Sequence edits in a nanobody designed against a PqqD family protein

The target is a PqqD family protein from Thermoprotei.

Target sequence: MSGKVATTYERVKELKPSKAGSELGFDGQNYLVALSENDVYALAAGAYYVWSLCNGEKTVEQIVKEITTELSSVSESKEKIEEEELREPVALILEQLARVGLISYK

Starting nanobody, numbered sequentially along the chain: QVQLQESGGGLVQAGGSLRLSCAASGSDFIAYGYGWYRQAPGKQRELVAVIVGTDTDYADSVKGRFTISRDNAKNTVYLQMDSLRPEDTAVYYCNAFLPGPVKRLYWGQGTQVTVSS

Predicted structure:
Amino acid sequence: MSGKVATTYERVKELKPSKAGSELGFDGQNYLVALSENDVYALAAGAYYVWSLCNGEKTVEQIVKEITTELSSVSESKEKIEEEELREPVALILEQLARVGLISYK
Amino acid sequence: QVQLQESGGGLVQAGGSLRLSCAASGSDFIAYGYGWYRQAPGKQRELVAVIVGTDTDYADSVKGRFTISRDNAKNTVYLQMDSLRPEDTAVYYCNAFLPGPVKRLYWGQGTQVTVSS
Repeated sequence: MSGKVATTYERVKELKPSKAGSELGFDGQNYLVALSENDVYALAAGAYYVWSLCNGEKTVEQIVKEITTELSSVSESKEKIEEEELREPVALILEQLARVGLISYK
Repeated sequence: QVQLQESGGGLVQAGGSLRLSCAASGSDFIAYGYGWYRQAPGKQRELVAVIVGTDTDYADSVKGRFTISRDNAKNTVYLQMDSLRPEDTAVYYCNAFLPGPVKRLYWGQGTQVTVSS
């Protein structure tokens, strides 16, 4: 009877997201991405970075590892970032992007 | 769903003032955040001012000269532009969004502001 609900990360970790949309640039606060002339989205820096890594060739697990490595190498942060802490936040960003069509899973 | 209608643009001398208005309809006005963007020829569209609830923020280039405000009774957002400069010349766009890391932007049609020297 008892079962655990799989996290978003566990459901998607082996899928390969592929980004859609055209970059319109940084507006001073957010990164603008258009799916069409009338479908424009403002992405916070973290969401934009995740989106930018979605080239259709990397699994979600690989994307999380890349982000973990990049954040660990930045001198501004002294806190060690563990991959486990990024899994669900990154997966939830990907689901938000998927919901609006800025990525698709292949 | 959100429809935005801008007004108040025009030609003004440097040092002058203009007030832009953005009437919002088709949504729960209070639930949305609103912003003003501008785009000069050959430049990228840039955020000028944003309001979410009572919280405001501004681009550094307009701080102290521009004021964003909202009138919840009229479902209208304003941009008061004082001490205008020729570099403020642009098409100004009102937009609306629900807060979050991935925000769909709803846009007005834009209104031209031209500041002559």

All structures and binding outcomes described here are computed, not measured.

Trial 1. Given V102L+K103L, the model expects greatly diminished binding relative to the parent, here the starting design. In the parent's CDR3 loop, Val102 rests against target Leu43 and Leu97, and Lys103 forms a backbone hydrogen bond with target Ala42. The variant cannot be placed reliably on the target, leaving the cause unresolved.

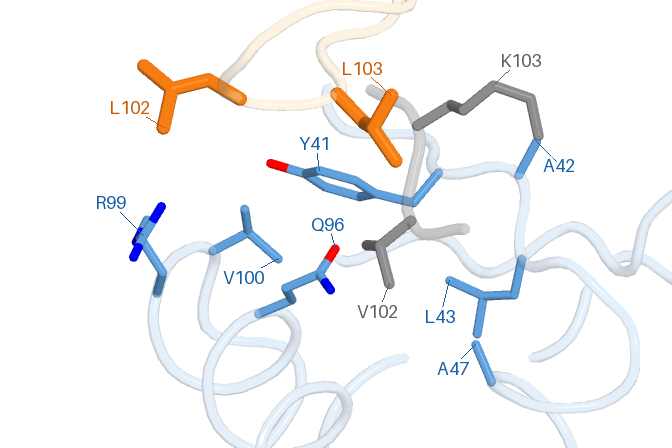
V102L+K103L overlaid on the parent's pose near target Ala42, Leu43 and Gln96, with old side chains gray, new ones orange and target residues blue. Here and below, any dashes link polar atoms that lie close in one sampled model; the discussion ignores those that don't recur across predictions.

Trial 2. Once D57Y+V102L is in the sequence, predicted affinity is much lower. Binder Asp57, in CDR2, only grazes target Gln29 in the parent, and the variant has no dependable pose. The recurrence of V102L suggests that leucine fits poorly beside target Leu43 and Leu97, although neither trial isolates it.

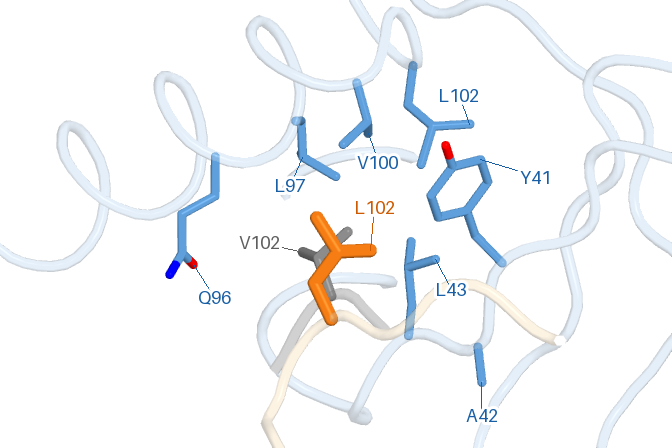
V102L beside target Leu43, Leu97 and Val100.

Trial 3. There is reason to expect that P101M+R104K makes binding stronger, and this variant becomes the parent. Binder Met101 keeps proline's backbone hydrogen bond with target Ala44 and adds packing against target Ala44, Gly46, Ala47 and Ile93. Binder Lys104 loses arginine's hydrogen bond to the target Asn38 backbone but retains the salt bridge to target Asp39 and contact with Tyr41. Burial of flexible, nonpolar methionine plausibly explains the gain, though the edits are not separated.

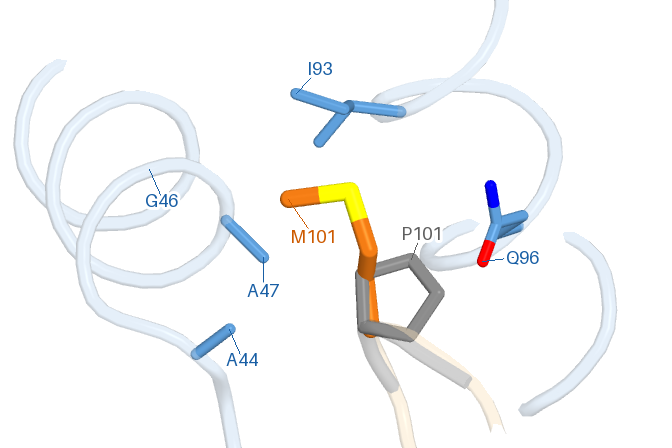
P101M among target Ala44, Gly46, Ala47 and Ile93.

Trial 4. The pair V52E+K103R is predicted to outperform the parent, and both edits are carried forward. Neither valine nor glutamate at CDR2 position 52 touches the target consistently. Binder Arg103 keeps the backbone bond with target Ala42 but gives up the hydrogen bond to target Asn30 and the packing against Ala42 that lysine makes in this parent. These contacts do not explain the improvement.

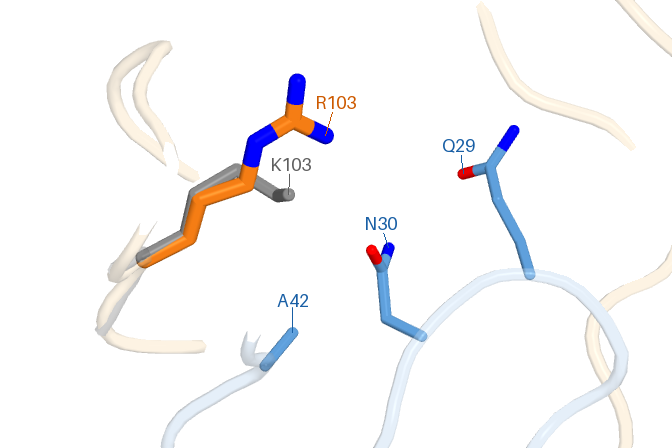
K103R near target Gln29, Asn30 and Ala42.

Trial 5. Given V102F+K104H, expected binding is sharply diminished, and no credible complex emerges. The parent's Val102 sits against target Leu43, Gln96 and Leu97, where a phenyl ring may be too bulky. Histidine, being mostly uncharged, would also be a poor substitute for binder Lys104 opposite target Asp39.

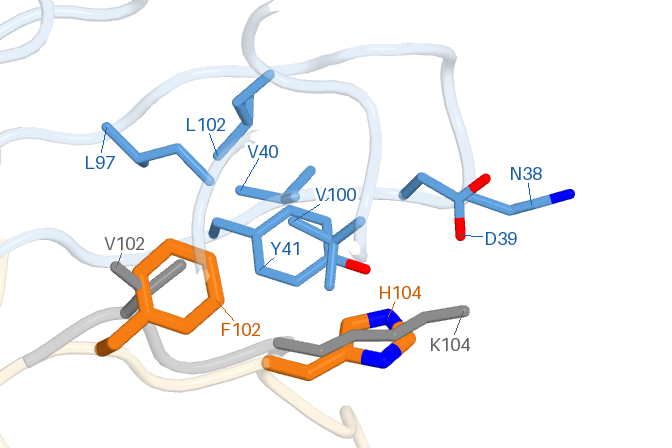
V102F+K104H with target Asp39, Tyr41 and Leu97.

Trial 6. With V50L+M101I in place, computed affinity is lower. Leucine at CDR2 position 50 only brushes target Gln29, as valine does. Binder Ile101 keeps the backbone bond with target Ala44 but exchanges contact with target Gly46 for Gln96, while binder Gln44 gains a hydrogen bond to the target Leu24 backbone. Branched isoleucine may follow this surface less closely than methionine, though V50L could also contribute.

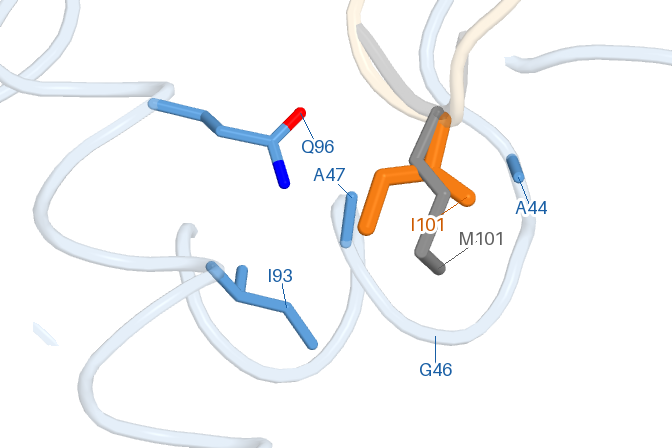
M101I near target Gly46, Ile93 and Gln96.

Trial 7. M101F+L105I can be expected to make binding far weaker. The parent's Leu105 pairs its backbone with target Val40 and lies against Val40 and Ala42 on that strand. The variant has no trustworthy pose, but a rigid ring replacing binder Met101, or branching nearer the backbone at position 105, could disturb the fit.

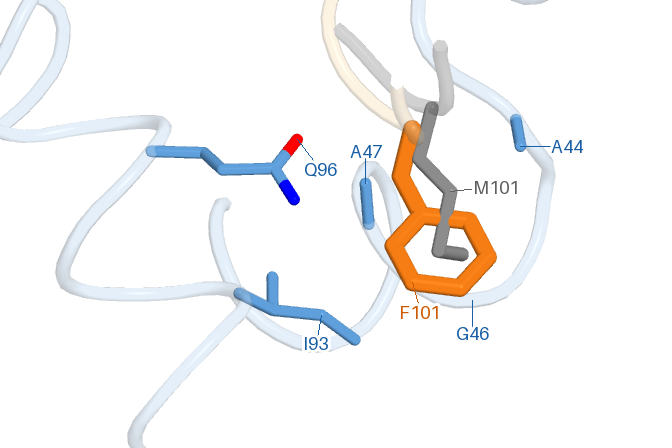
M101F beside target Ala44, Ala47 and Ile93.

Trial 8. D57T+V102R underperforms the parent by a wide margin in the prediction, with no reliable placement. Binder Asp57 has only a glancing contact with target Gln29 to lose. The likelier difficulty is arginine, which brings a long, charged side chain to the largely nonpolar site that valine occupies by target Leu43 and Leu97.

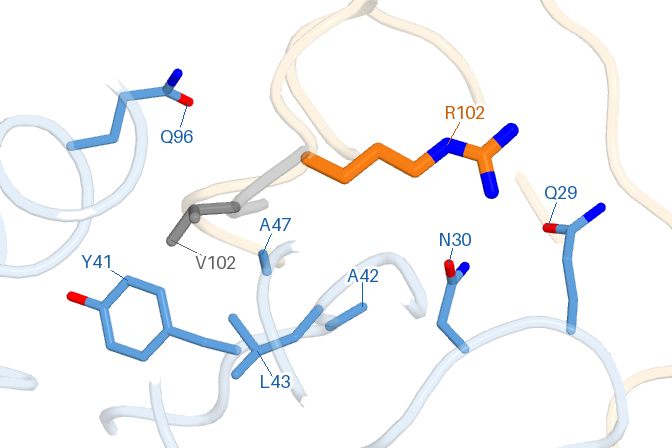
V102R overlaid on the parent's pose near target Leu43, Ala47 and Gln96.

Trial 9. Given V102F+R103M, the model expects much poorer binding and settles on no convincing complex. Binder Arg103 holds target Ala42 through its backbone, which methionine could in principle do too. Suspicion therefore falls again on phenylalanine crowding the site between target Leu43 and Leu97.

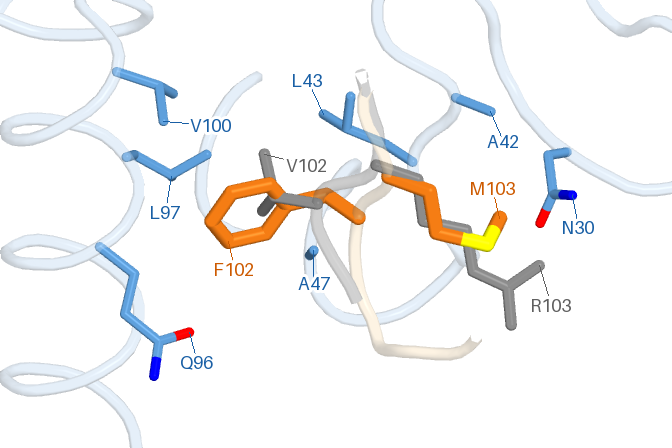
V102F+R103M with target Ala42, Leu43 and Leu97.

Trial 10. Once V50Y+M101Y is introduced, predicted affinity is lower. Binder Tyr50 packs against target Gln29, which valine hardly reaches. Binder Tyr101 keeps the backbone bond with target Ala44 and contact with Ile93, but loses methionine's packing against target Ala44, Gly46 and Ala47. The backbones of binder residues 101 and 102 gain hydrogen bonds to target Gln96, while Val102 loses touch with target Leu43. The ring may shift the loop, sacrificing nonpolar packing that the new bonds do not replace.

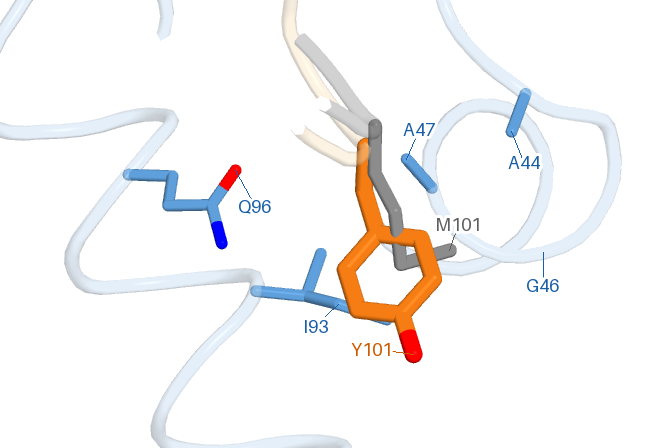
M101Y near target Ala44, Ile93 and Gln96.

Trial 11. There is reason to expect that V102T+R103K makes binding much weaker. Binder Thr102 still meets target Leu43 and Leu97 but not Gln96, and Lys103 preserves the backbone bond with target Ala42. Elsewhere, binder Met101 loses target Gly46 and binder Lys104 gains packing against target Asp39. Since threonine resembles valine in shape, placing its hydroxyl between leucines is a plausible cost, although the return to lysine may also matter.

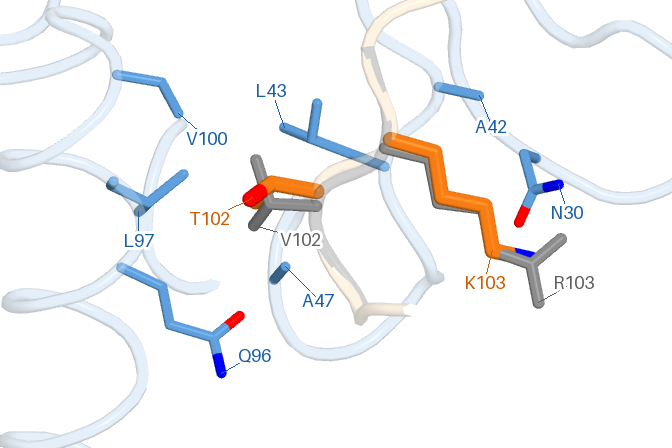
V102T+R103K beside target Ala42, Leu43 and Leu97.

Trial 12. The pair K104S+L105F is predicted to fall far behind the parent, and its bound arrangement is uncertain. Serine lacks the charge and reach with which binder Lys104 engages target Asp39 and Tyr41. Phenylalanine may also be too large for leucine's place against target Val40 and Ala42.

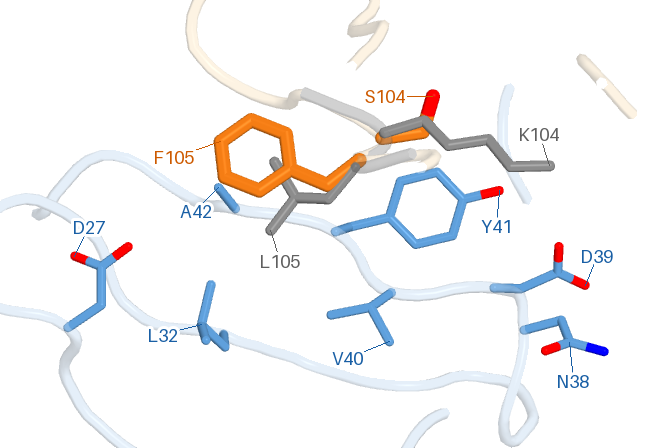
K104S+L105F along target Asp39, Val40, Tyr41 and Ala42.

Trial 13. Given R103P+L105W, modelled binding is greatly diminished, with no well-defined pose. In the parent, both positions form backbone hydrogen bonds with the target strand, at Ala42 and Val40 respectively. Proline has no amide hydrogen and could interrupt this pairing, while tryptophan adds considerable bulk.

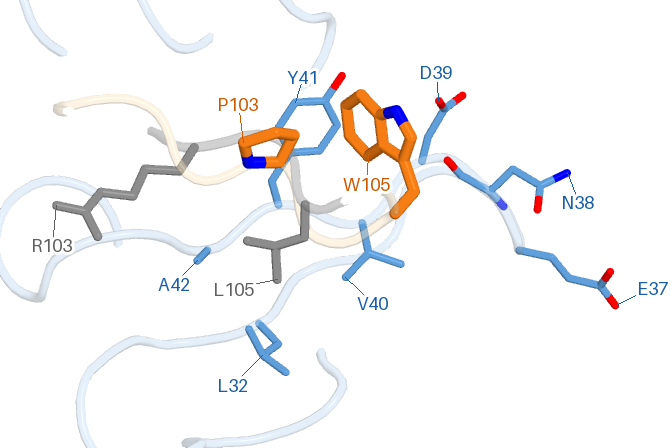
R103P+L105W overlaid on the parent's pose near target Val40, Tyr41 and Ala42.

Trial 14. With V102L+L105G in the sequence, expected affinity is far lower, and the binder cannot be positioned with confidence. Glycine removes the side chain that covers target Val40 and Ala42 and probably loosens the backbone. Leucine at binder position 102 again accompanies a large loss, so either edit may be responsible.

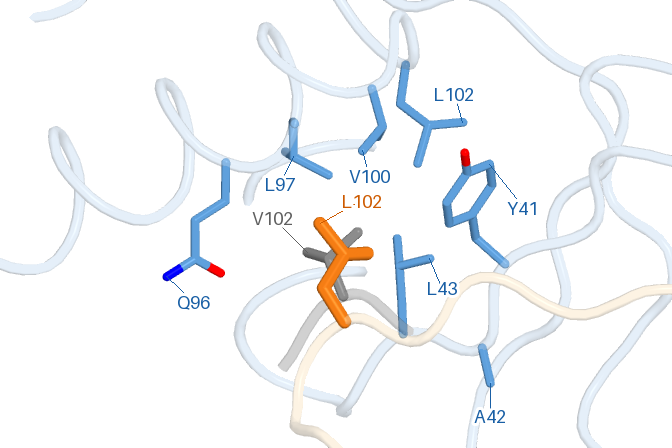
V102L among target Leu43, Gln96 and Leu97.

Trial 15. V50P+L105T is expected to make binding much weaker. Binder Thr105 keeps the backbone pairing with target Val40 and adds a hydrogen bond to that residue's backbone, but leucine's packing against target Val40 and Ala42 disappears. Binder Pro50 loses the faint contact with target Gln29. The polar bond may be a poor exchange for nonpolar packing, and proline may also strain the nanobody fold.

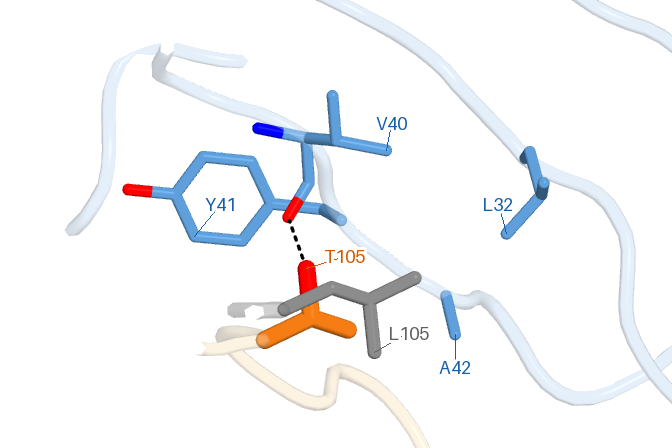
L105T beside target Val40, Tyr41 and Ala42.

Trial 16. L98I+V102I is computed to outperform the parent and takes its place. CDR3 position 98 has no persistent target contact before or after. Binder Ile102 retains valine's contacts with target Leu43, Gln96 and Leu97 and also reaches target Ala47. Unlike leucine, isoleucine extends valine while preserving its branch at the beta carbon, which may fill the site without displacing the loop. An indirect contribution from L98I remains possible.

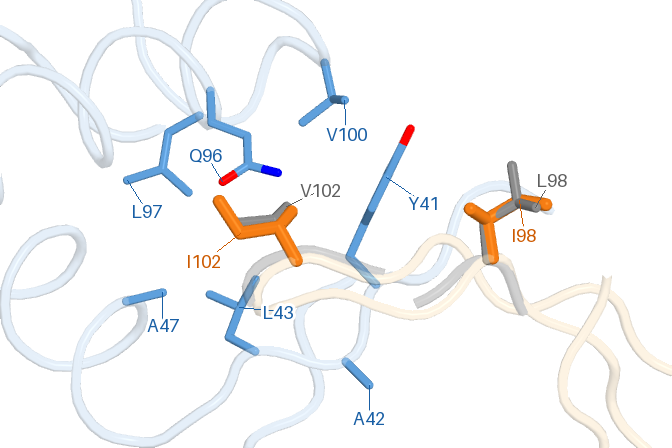
L98I+V102I with target Leu43, Ala47, Gln96 and Leu97.

Trial 17. Given K104T+L105F, the model expects severely diminished binding and yields no dependable complex. Threonine cannot reproduce the salt bridge from binder Lys104 to target Asp39, and phenylalanine replaces the leucine resting on target Ala42. As in trial 12, lost charge and added bulk cannot be told apart.

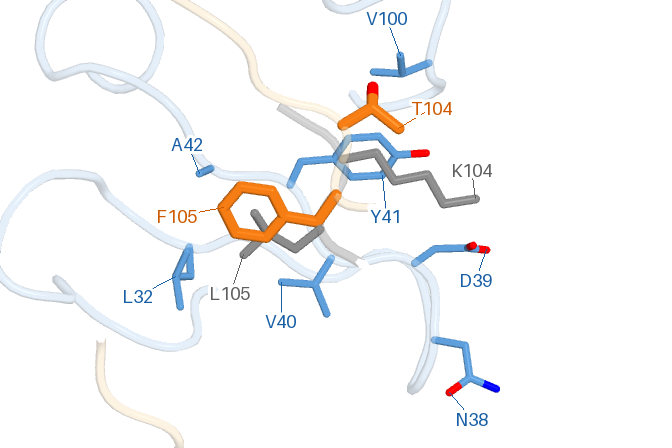
K104T+L105F near target Asp39, Tyr41 and Ala42.

The best design carries V52E+L98I+P101M+V102I+K103R+R104K. It is predicted to bind far better than the starting design, with moderate confidence in the modelled interface.

Final sequence: QVQLQESGGGLVQAGGSLRLSCAASGSDFIAYGYGWYRQAPGKQRELVAVIEGTDTDYADSVKGRFTISRDNAKNTVYLQMDSLRPEDTAVYYCNAFIPGMIRKLYWGQGTQVTVSS

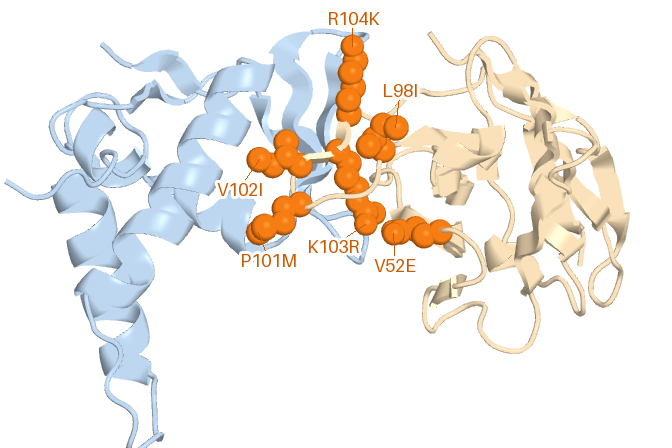
The final complex, with the target pale blue, the binder pale orange and side chains that differ from the start shown as orange spheres.

The predictions favor a CDR3 whose backbone pairs with target Ala44, Ala42 and Val40 through binder positions 101, 103 and 105. Framework Tyr37 and Leu47, never edited, add hydrogen bonds and packing at target Asp27. The preferred binder side chains are flexible methionine at 101, over target Gly46, Ala47 and Ile93; nonpolar, beta-branched isoleucine or valine at 102, between target Leu43 and Leu97; lysine or arginine at 104, facing target Asp39 and Tyr41; and leucine at 105, against target Ala42. Binder position 103 accommodates arginine or lysine and appears to act mainly through its backbone.

Because every edit is made alongside another, these preferences are inferences. On that basis, the predictions argue against aromatic rings or isoleucine at binder position 101; leucine, phenylalanine or polar residues at 102; proline within the paired segment; loss of the positive charge at 104; and replacement of Leu105 with aromatic, beta-branched or very small residues.